Side-chain swaps in a nanobody directed at VPS28

The nanobody covered a largely helical face of vacuolar protein sorting-associated protein 28 homolog (VPS28) from Oxyuridae, where nonpolar side chains lay among charged and polar ones. All structures and binding changes described here came from computation, and none was measured.

Target sequence: MNGVEVDQSLLQDVRLYENNRERERVDSLSELYAVLKSLECLETLFAGDYINHEEYAGECTKLLRQYKMALRQAQVEKVDEFVAKYQMTCPAALERIREGHPVIVRKKENTPKLIKDVVETFITYIDQLKLNVRAVDDLQPSLNDLYLSISAFPALPDDADSKVKVKKWLDRLNQMSATDEVGEEEARQMTFDIESAYTAFNRFLETH

Starting nanobody: EVQLVESGGGLVQAGGSLRLSCVASGITISGNLMAWYRQPPGNERDWVATIYREAAFYADSVKGRFTVSRDNAKNTLYLQMNSLEPEDTATYYCWDLSEAIWGQGTLVTVSS

A model of the two together, with the target as the first chain:
């Protein structure tokens, strides 16, 4: 039994005062439950080799975006408390949510396509910052794409300056609310760090 | 317009069987992650089954009794329910990940 158990007297009281907002909140809780369950199923499929990484990563990214929307609409502050309250078994889903991105698989060889993908995602993100994009909802997807691209790049160490700086800011954005905006001072530091990471990546390519 | 429409619910005695259908319009469900949920009277929606491509997952309470499948030519998701028990009484909902939408539900009542 994975539903919310509600005292009948409390249910009648809530129903009497319920507006469109309360109804939307209840529907959003059901949506959050569905997204978490779907993410857990998808992780199980990937772990069992039933889907390839490319297909998995696309679906996982969609689920993580829908998770953030459902979390916001349901006004849930801590997903761990939601999972405990509804007695869900979704450890893989919670790990994906904590990481903020699909499972990463390194490629075996450098290809012009992999280099192109990293460069394009760097430029896309830097251009957003220069165009004064500050909303977390707009920045996080692009930074996530950048991190996935650079993390898939072969032979780039985990402690490479380019990876570390990108991960630092992805973790920061993932800790913020979807409705937040990055302040101007933080945006300047982010821009400096991401441009520095881009330079470091280009230097890595020159020596490897 | 994108819609999911459930049907096939009804009254059945314990031990009986029903097959639920979820017909999609406005989207193609082939290969999509889709699921069945149920809402017992006075309770929240509970997960029943999920299907993605050829793989299916089931809640422990329905394993071995329920089978989820789809017919891509008819753009329809199915839930075959066997060995029904009174605790299976609920409104059954179809859910689609790609559009994040629910159907209207179909009521299943299992009598003793």
């Amino acid at each position: 039994m994975n539903g919310v158990e509600v005292d009948q007297s409390l249910l009648q009281d809530v129903r009497l005062y319920e507006n469109n907002r309360e109804r939307e909140r209840v529907d959003s809780l059901s949506e959050l439950y569905a997204v978490l369950k779907s993410l857990e199923c998808l992780e199980t499929l990937f772990a069992g080799d039933y889907i390839n990484h490319e297909e998995y990563a696309g679906e996982c990214t969609k689920l993580l975006r829908q998770y953030k929307m459902a979390l916001r609409q349901a006004q849930v502050e801590k997903v761990d408390e939601f999972v405990a309250k509804y007695q869900m078994t979704c450890p893989a889903a919670l790990e994906r949510i904590r990481e903020g991105h699909p499972v990463i698989v390194r490629k075996k060889e450098n290809t012009p396509k992999l280099i192109k993908d990293v460069v394009e995602t760097f430029i896309t993100y830097i251009d957003q910052l220069k165009l004064n994009v500050r909303a977390v909802d707009d920045l996080q997807p692009s930074l996530n794409d950048l991190y996935l691209s650079i993390s898939a790049f072969p032979a780039l160490p985990d402690d490479a300056d380019s990876k570390v700086k990108v991960k630092k800011w992805l973790d920061r954005l993932n800790q913020m609310s979807a409705t937040d905006e990055v302040g101007e001072e933080e945006a300047r530091q982010m821009t400096f760090d991401i441009e520095s990471a881009y330079t470091a990546f280009n230097r890595f390519l020159e020596t490897h | 317009e994108v819609q999911l429409v459930e049907s096939g619910g009804g009254l059945v005695q314990a031990g009986g069987s029903l097959r639920l259908s979820c017909v999609a319009s406005g989207i193609t469900i082939s290969g999509n992650l889709m699921a069945w949920y149920r809402q017992p009277p006075g309770n929240e929606r509970d997960w029943v089954a999920t299907i993605y491509r050829e793989a299916a997952f089931y809640a422990d309470s329905v394993k071995g009794r329920f089978t989820v499948s789809r017919d891509n030519a008819k753009n329809t998701l199915y839930l075959q329910m066997n060995s029904l028990e009174p605790e299976d009484t609920a409104t059954y909902y179809c859910w689609d990940l790609s559009e994040a939408i629910w159907g209207q539900g179909t009521l299943v009542t299992v009598s003793s």

Residues were numbered sequentially along each chain, without an antibody scheme. Each candidate was made from, and compared with, the best design so far, called the parent.

At the outset, the nanobody's CDR2 lay over the target's Cys41, Thr44, Leu45 and Ile51, with a salt bridge to target Glu55. CDR1 touched target Ser38, while CDR3 reached target Glu31, Leu63 and Gln66. Aromatic framework residues covered the target's Tyr33, Ala34 and Lys37.

The first candidate carried S98Y in CDR3, and predicted binding was essentially unchanged. The serine had only grazed target Gln66, and the tyrosine merely brushed Gln66 and Lys62, so the ring apparently found little to bury itself against. The starting design remained the parent.

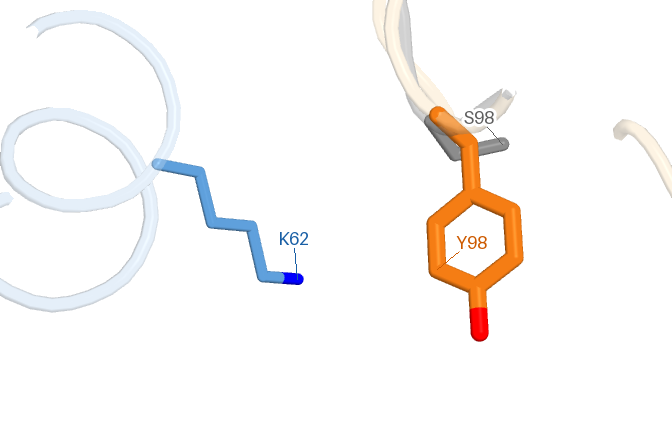
S98Y near target Lys62, with the old side chain in gray, the new one in orange and target residues in blue. Each close-up shows one of several predicted models, with close polar atoms joined by dashes; the text counts only contacts that most of the models share.

With L33P in CDR1 and Y52N in CDR2, predicted binding was greatly reduced. The leucine had rested against target Ser38, and the tyrosine against target Leu45, Ile51 and Glu59. The candidate could not be placed reliably on the target. Both swaps shrank a contacting side chain, and proline also restricts the backbone, but their effects could not be separated.

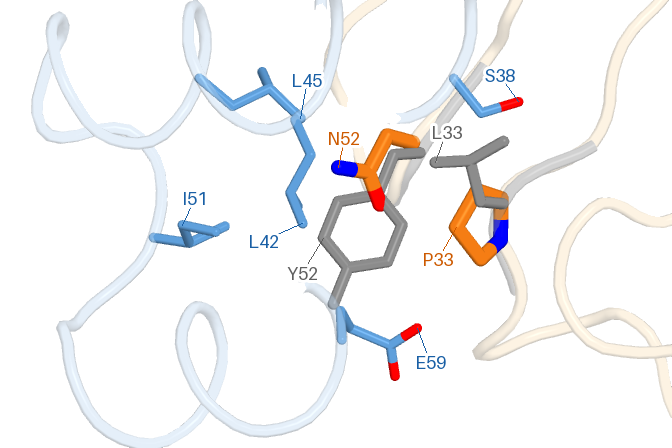
L33P and Y52N overlaid on the parent's pose, with target Ser38, Leu42, Leu45, Ile51 and Glu59.

Pairing Y52Q with W95N in CDR3 gave what was expected to be a much weaker binder, with no dependable pose. Besides Tyr52, it gave up a tryptophan that had hydrogen-bonded to target Glu31 and lain against Ala34 and Ser38. Amides can form hydrogen bonds but offer far less surface than aromatic rings, a loss that may have mattered at either position.

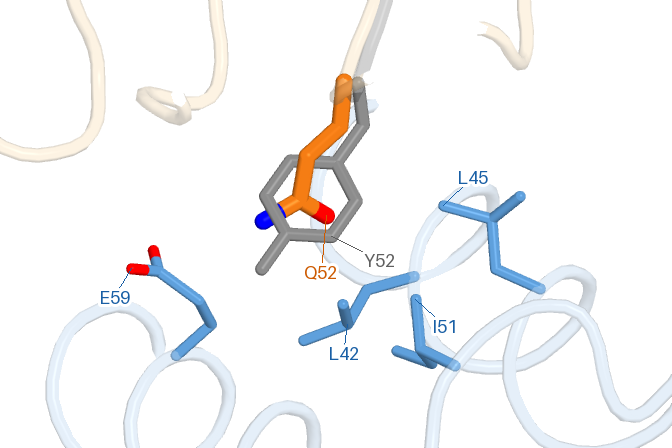
Y52Q beside target Leu42, Leu45, Ile51 and Glu59.

A candidate combining A55P in CDR2 with L97K in CDR3 was predicted to bind far more tightly. The proline met target Tyr50, whereas the alanine had touched Leu45. The lysine kept the leucine's contact with target Leu63 and its backbone hydrogen bond to Gln66, and added a salt bridge to Glu59. Nanobody Tyr52 also gained a hydrogen bond to target Glu55. Charge pairing and a stiffer CDR2 were both plausible contributors, and the two swaps passed together into the new parent.

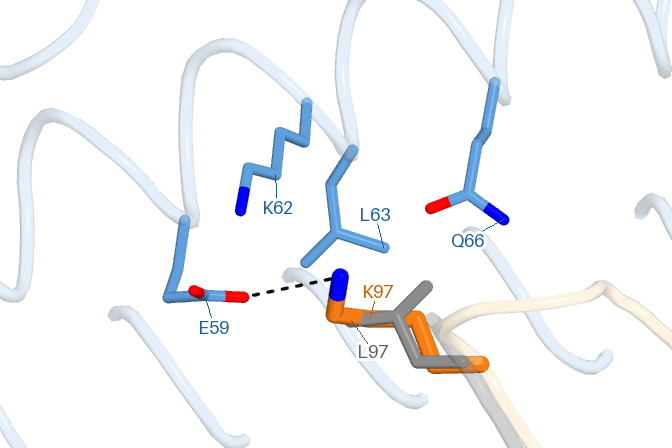
L97K among target Glu59, Lys62, Leu63 and Gln66.

Together, F57I in CDR2 and K97H were predicted to be harmless, with no clear gain. Isoleucine covered target Cys41, Thr44 and Leu45, as phenylalanine had. Histidine replaced the salt bridge with hydrogen bonds to target Glu59 and Gln66. Elsewhere, nanobody Asp46 gained a hydrogen bond to target Tyr33, while nanobody Tyr52 and Trp95 lost theirs to target Glu55 and Glu31. Gains and losses may have balanced, and the parent was kept.

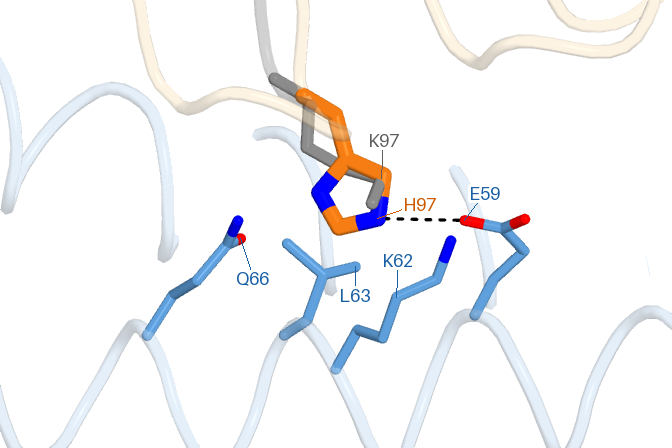
K97H with target Glu59, Lys62, Leu63 and Gln66.

Predicted binding fell sharply when L33A was combined with F57N. The nanobody adopted a different pose, in which the alanine only skimmed target Val103 and the asparagine lay against target Ala47. The original contacts, with target Ser38 and with Cys41, Thr44 and Leu45, were gone. Too little nonpolar bulk may have remained to hold the earlier orientation, although neither swap could be singled out.

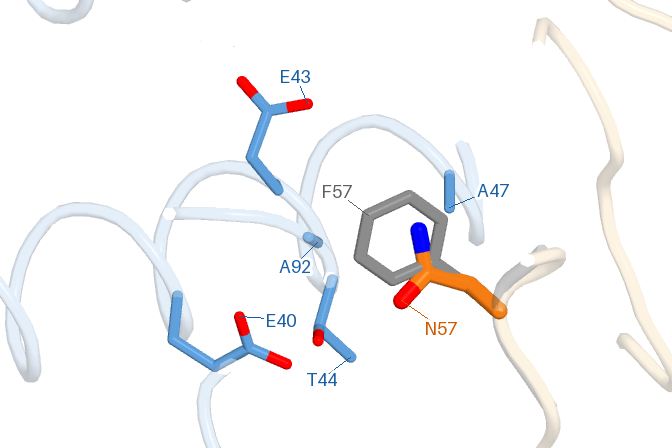
F57N with the parent overlaid on the candidate's pose, near target Glu40, Glu43, Thr44, Ala47 and Ala92.

On its own, Y52R was predicted to be very harmful. The parent's tyrosine had nestled against target Leu42, Leu45 and Ile51 while hydrogen-bonding to Glu55, and no reliable pose was found with arginine. Despite the acidic residues nearby, a flexible positive side chain was probably a poor substitute for a ring on this nonpolar patch.

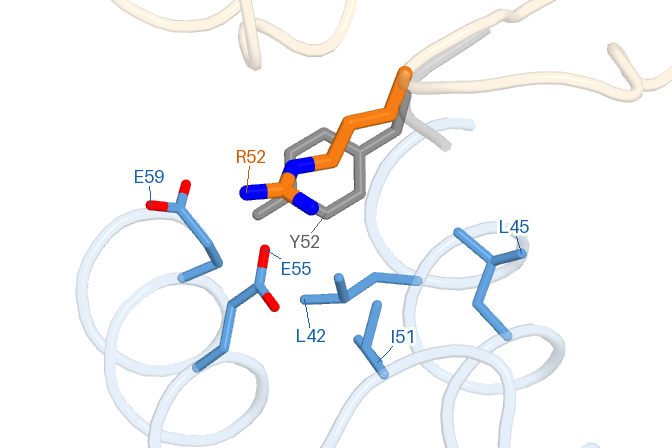
Y52R overlaid on the parent's pose, with target Leu42, Leu45, Ile51, Glu55 and Glu59.

The single swap L33S also greatly reduced predicted binding, leaving the nanobody's placement uncertain. The leucine's contact with target Ser38 had looked modest, but this result suggested that its nonpolar bulk filled space at the interface or supported the neighboring loops.

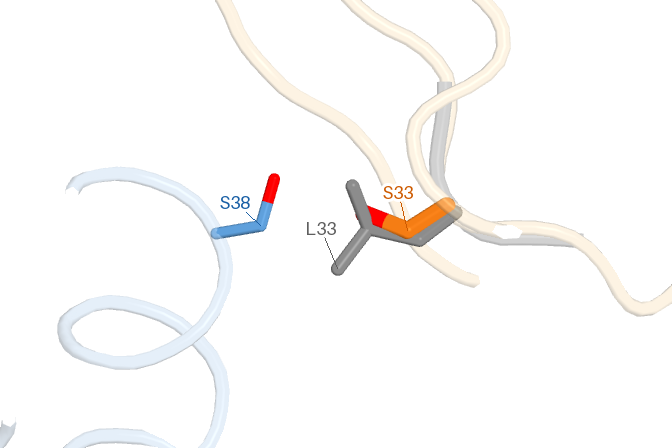
L33S overlaid on the parent's pose, beside target Ser38.

The K97Y candidate was expected to be a weaker binder. Tyrosine retained the contacts with target Leu63 and Gln66, but exchanged the salt bridge to Glu59 for a hydrogen bond, and nanobody Trp95 lost its bond to target Glu31. Similar losses had been tolerated in the histidine candidate, so the larger ring may simply have been harder to accommodate.

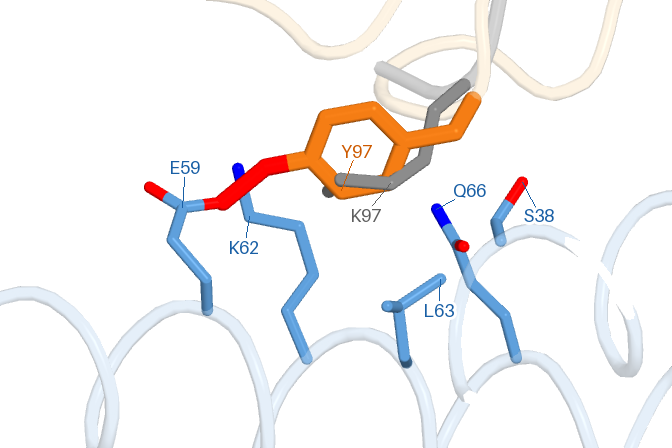
K97Y with target Ser38, Glu59, Lys62, Leu63 and Gln66.

For E54Y in CDR2, predicted binding was much reduced. Glutamate and tyrosine alike made only glancing contact with target Leu45 and Tyr50, so the contacts did not explain the drop.

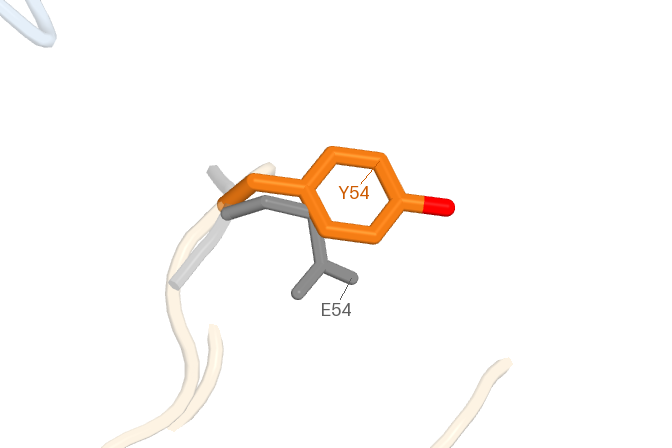
E54Y, with no target residue close enough to be drawn.

Introducing L33M and E54Q together improved predicted binding. Methionine kept the contact with target Ser38 and extended to Leu42, as suits a longer, flexible nonpolar chain. Glutamine removed a negative charge but remained at the fringe of target Leu45 and Tyr50. The visible gain was at the methionine, though neither swap was tested alone, and both entered the new parent.

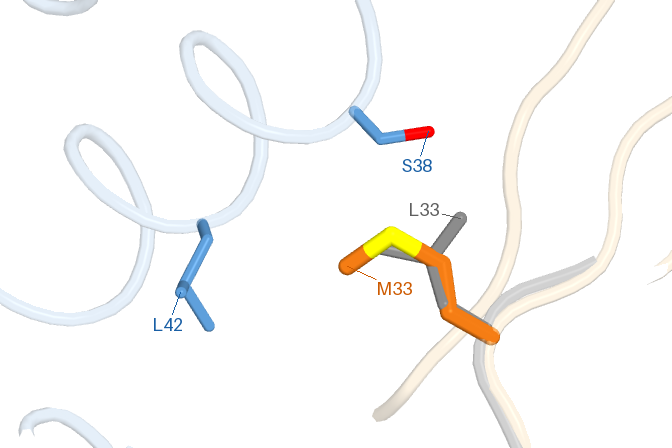
L33M beside target Ser38 and Leu42.

With Y52E, the nanobody was predicted to bind far more weakly and had no trustworthy pose. The swap removed the ring from target Leu42, Leu45 and Ile51, along with its hydrogen bond to Glu55. A carboxylate would probably be unwelcome both on that nonpolar surface and near the target's Glu55 and Glu59.

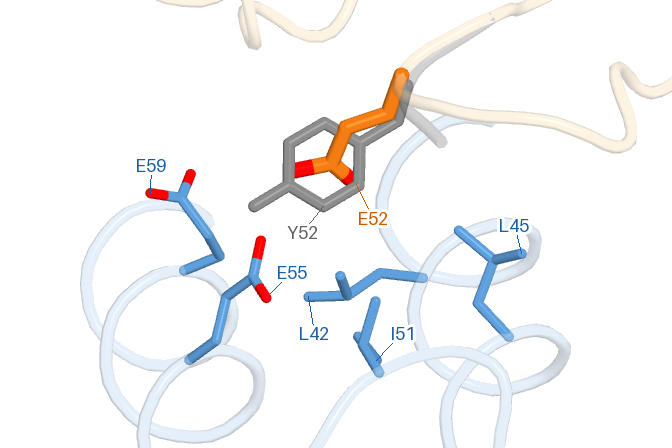
Y52E overlaid on the parent's pose, with target Leu42, Leu45, Ile51, Glu55 and Glu59.

The swap K97S was predicted to be helpful. Serine gave up the salt bridge and the contacts with target Leu63 and Gln66, but hydrogen-bonded to Glu59. Meanwhile, nanobody Asn32 formed a hydrogen bond to target Lys62, and the backbone of Met33 formed one to target Glu59. The smaller side chain may have let CDR1 settle closer, outweighing the loss of some framework contacts and of the bond from nanobody Tyr52 to target Glu55. This candidate became the parent.

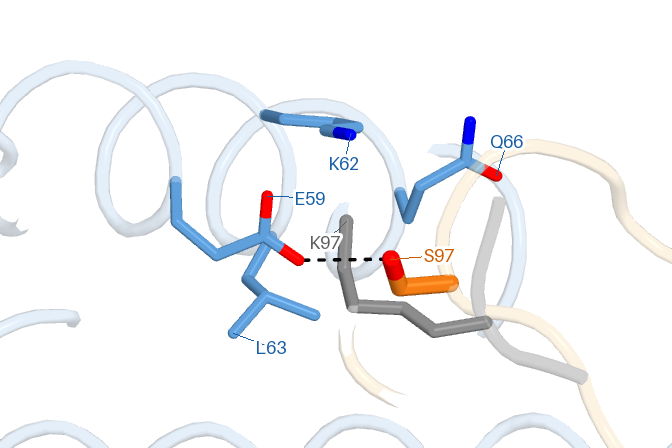
K97S with target Glu59, Lys62, Leu63 and Gln66.

Predicted binding was about the same after G31L in CDR1. Like the glycine, the leucine hardly reached target Glu59 and Lys62, consistent with a peripheral position. The swap was not carried forward.

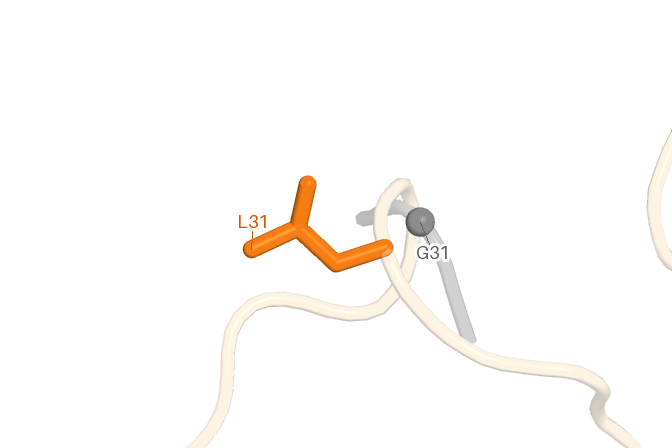
G31L, with no target residue within drawing range.

The F57E candidate was expected to be a much weaker binder. Glutamate still touched target Cys41 but no longer covered Thr44 and Leu45, and the CDR1 hydrogen bonds to target Lys62 and Glu59 disappeared. A charge on this largely nonpolar surface probably unsettled the fit beyond the swapped residue.

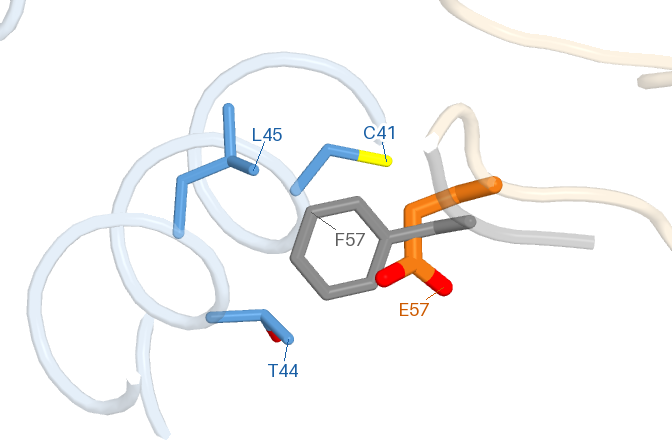
F57E beside target Cys41, Thr44 and Leu45.

M33K was predicted to be severely harmful, and no credible pose emerged. The methionine had been enclosed by target Ser38, Cys41, Leu42 and Glu59. Lysine has a similar reach, but burying its charge there probably cost more than pairing with Glu59 could repay.

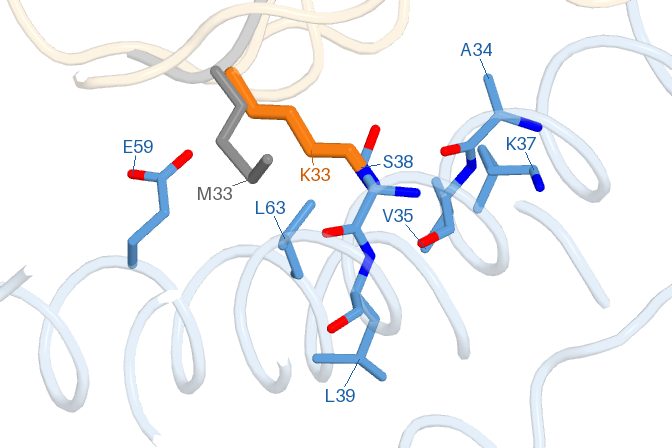
M33K overlaid on the parent's pose, with target Ala34, Val35, Lys37, Ser38, Leu39, Glu59 and Leu63.

The best design overall carried L33M, E54Q, A55P and L97S, the last reached by way of lysine. It had a confidently modelled interface and was predicted to bind far more tightly than the starting nanobody.

Final nanobody: EVQLVESGGGLVQAGGSLRLSCVASGITISGNMMAWYRQPPGNERDWVATIYRQPAFYADSVKGRFTVSRDNAKNTLYLQMNSLEPEDTATYYCWDSSEAIWGQGTLVTVSS

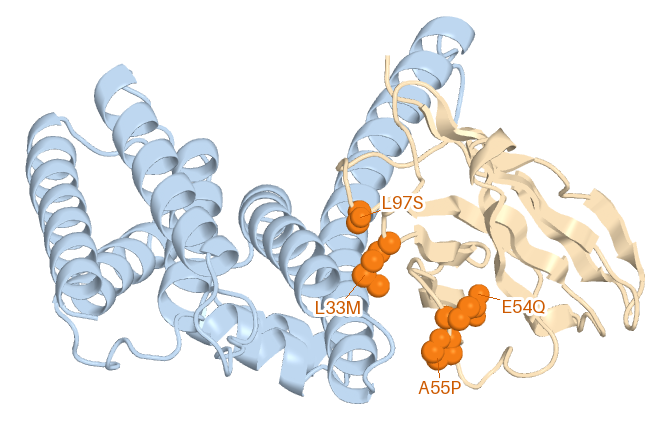
The whole final complex, with the target in pale blue, the nanobody in pale orange and side chains that differ from the start as orange spheres.

Overall, the predictions favored nonpolar coverage of the target's Cys41, Leu42, Leu45 and Ile51. On the nanobody, this meant methionine or leucine at position 33, tyrosine at 52, and phenylalanine or perhaps isoleucine at 57. Pro55 added contact with target Tyr50, and Trp95 and Trp102 lay against target Glu31 and Ala34, although their separate contributions were not established.

Around this core, the best model paired nanobody Arg53, Arg45 and Glu44 with target Glu55, Asp27 and Arg25, respectively. At nanobody position 97, a small hydrogen-bonding partner for target Glu59 was preferred. The predictions argued against charge at positions 33, 52 and 57, serine at 33, and tyrosine at 54 or 97, while extra bulk at 31 or 98 offered no advantage.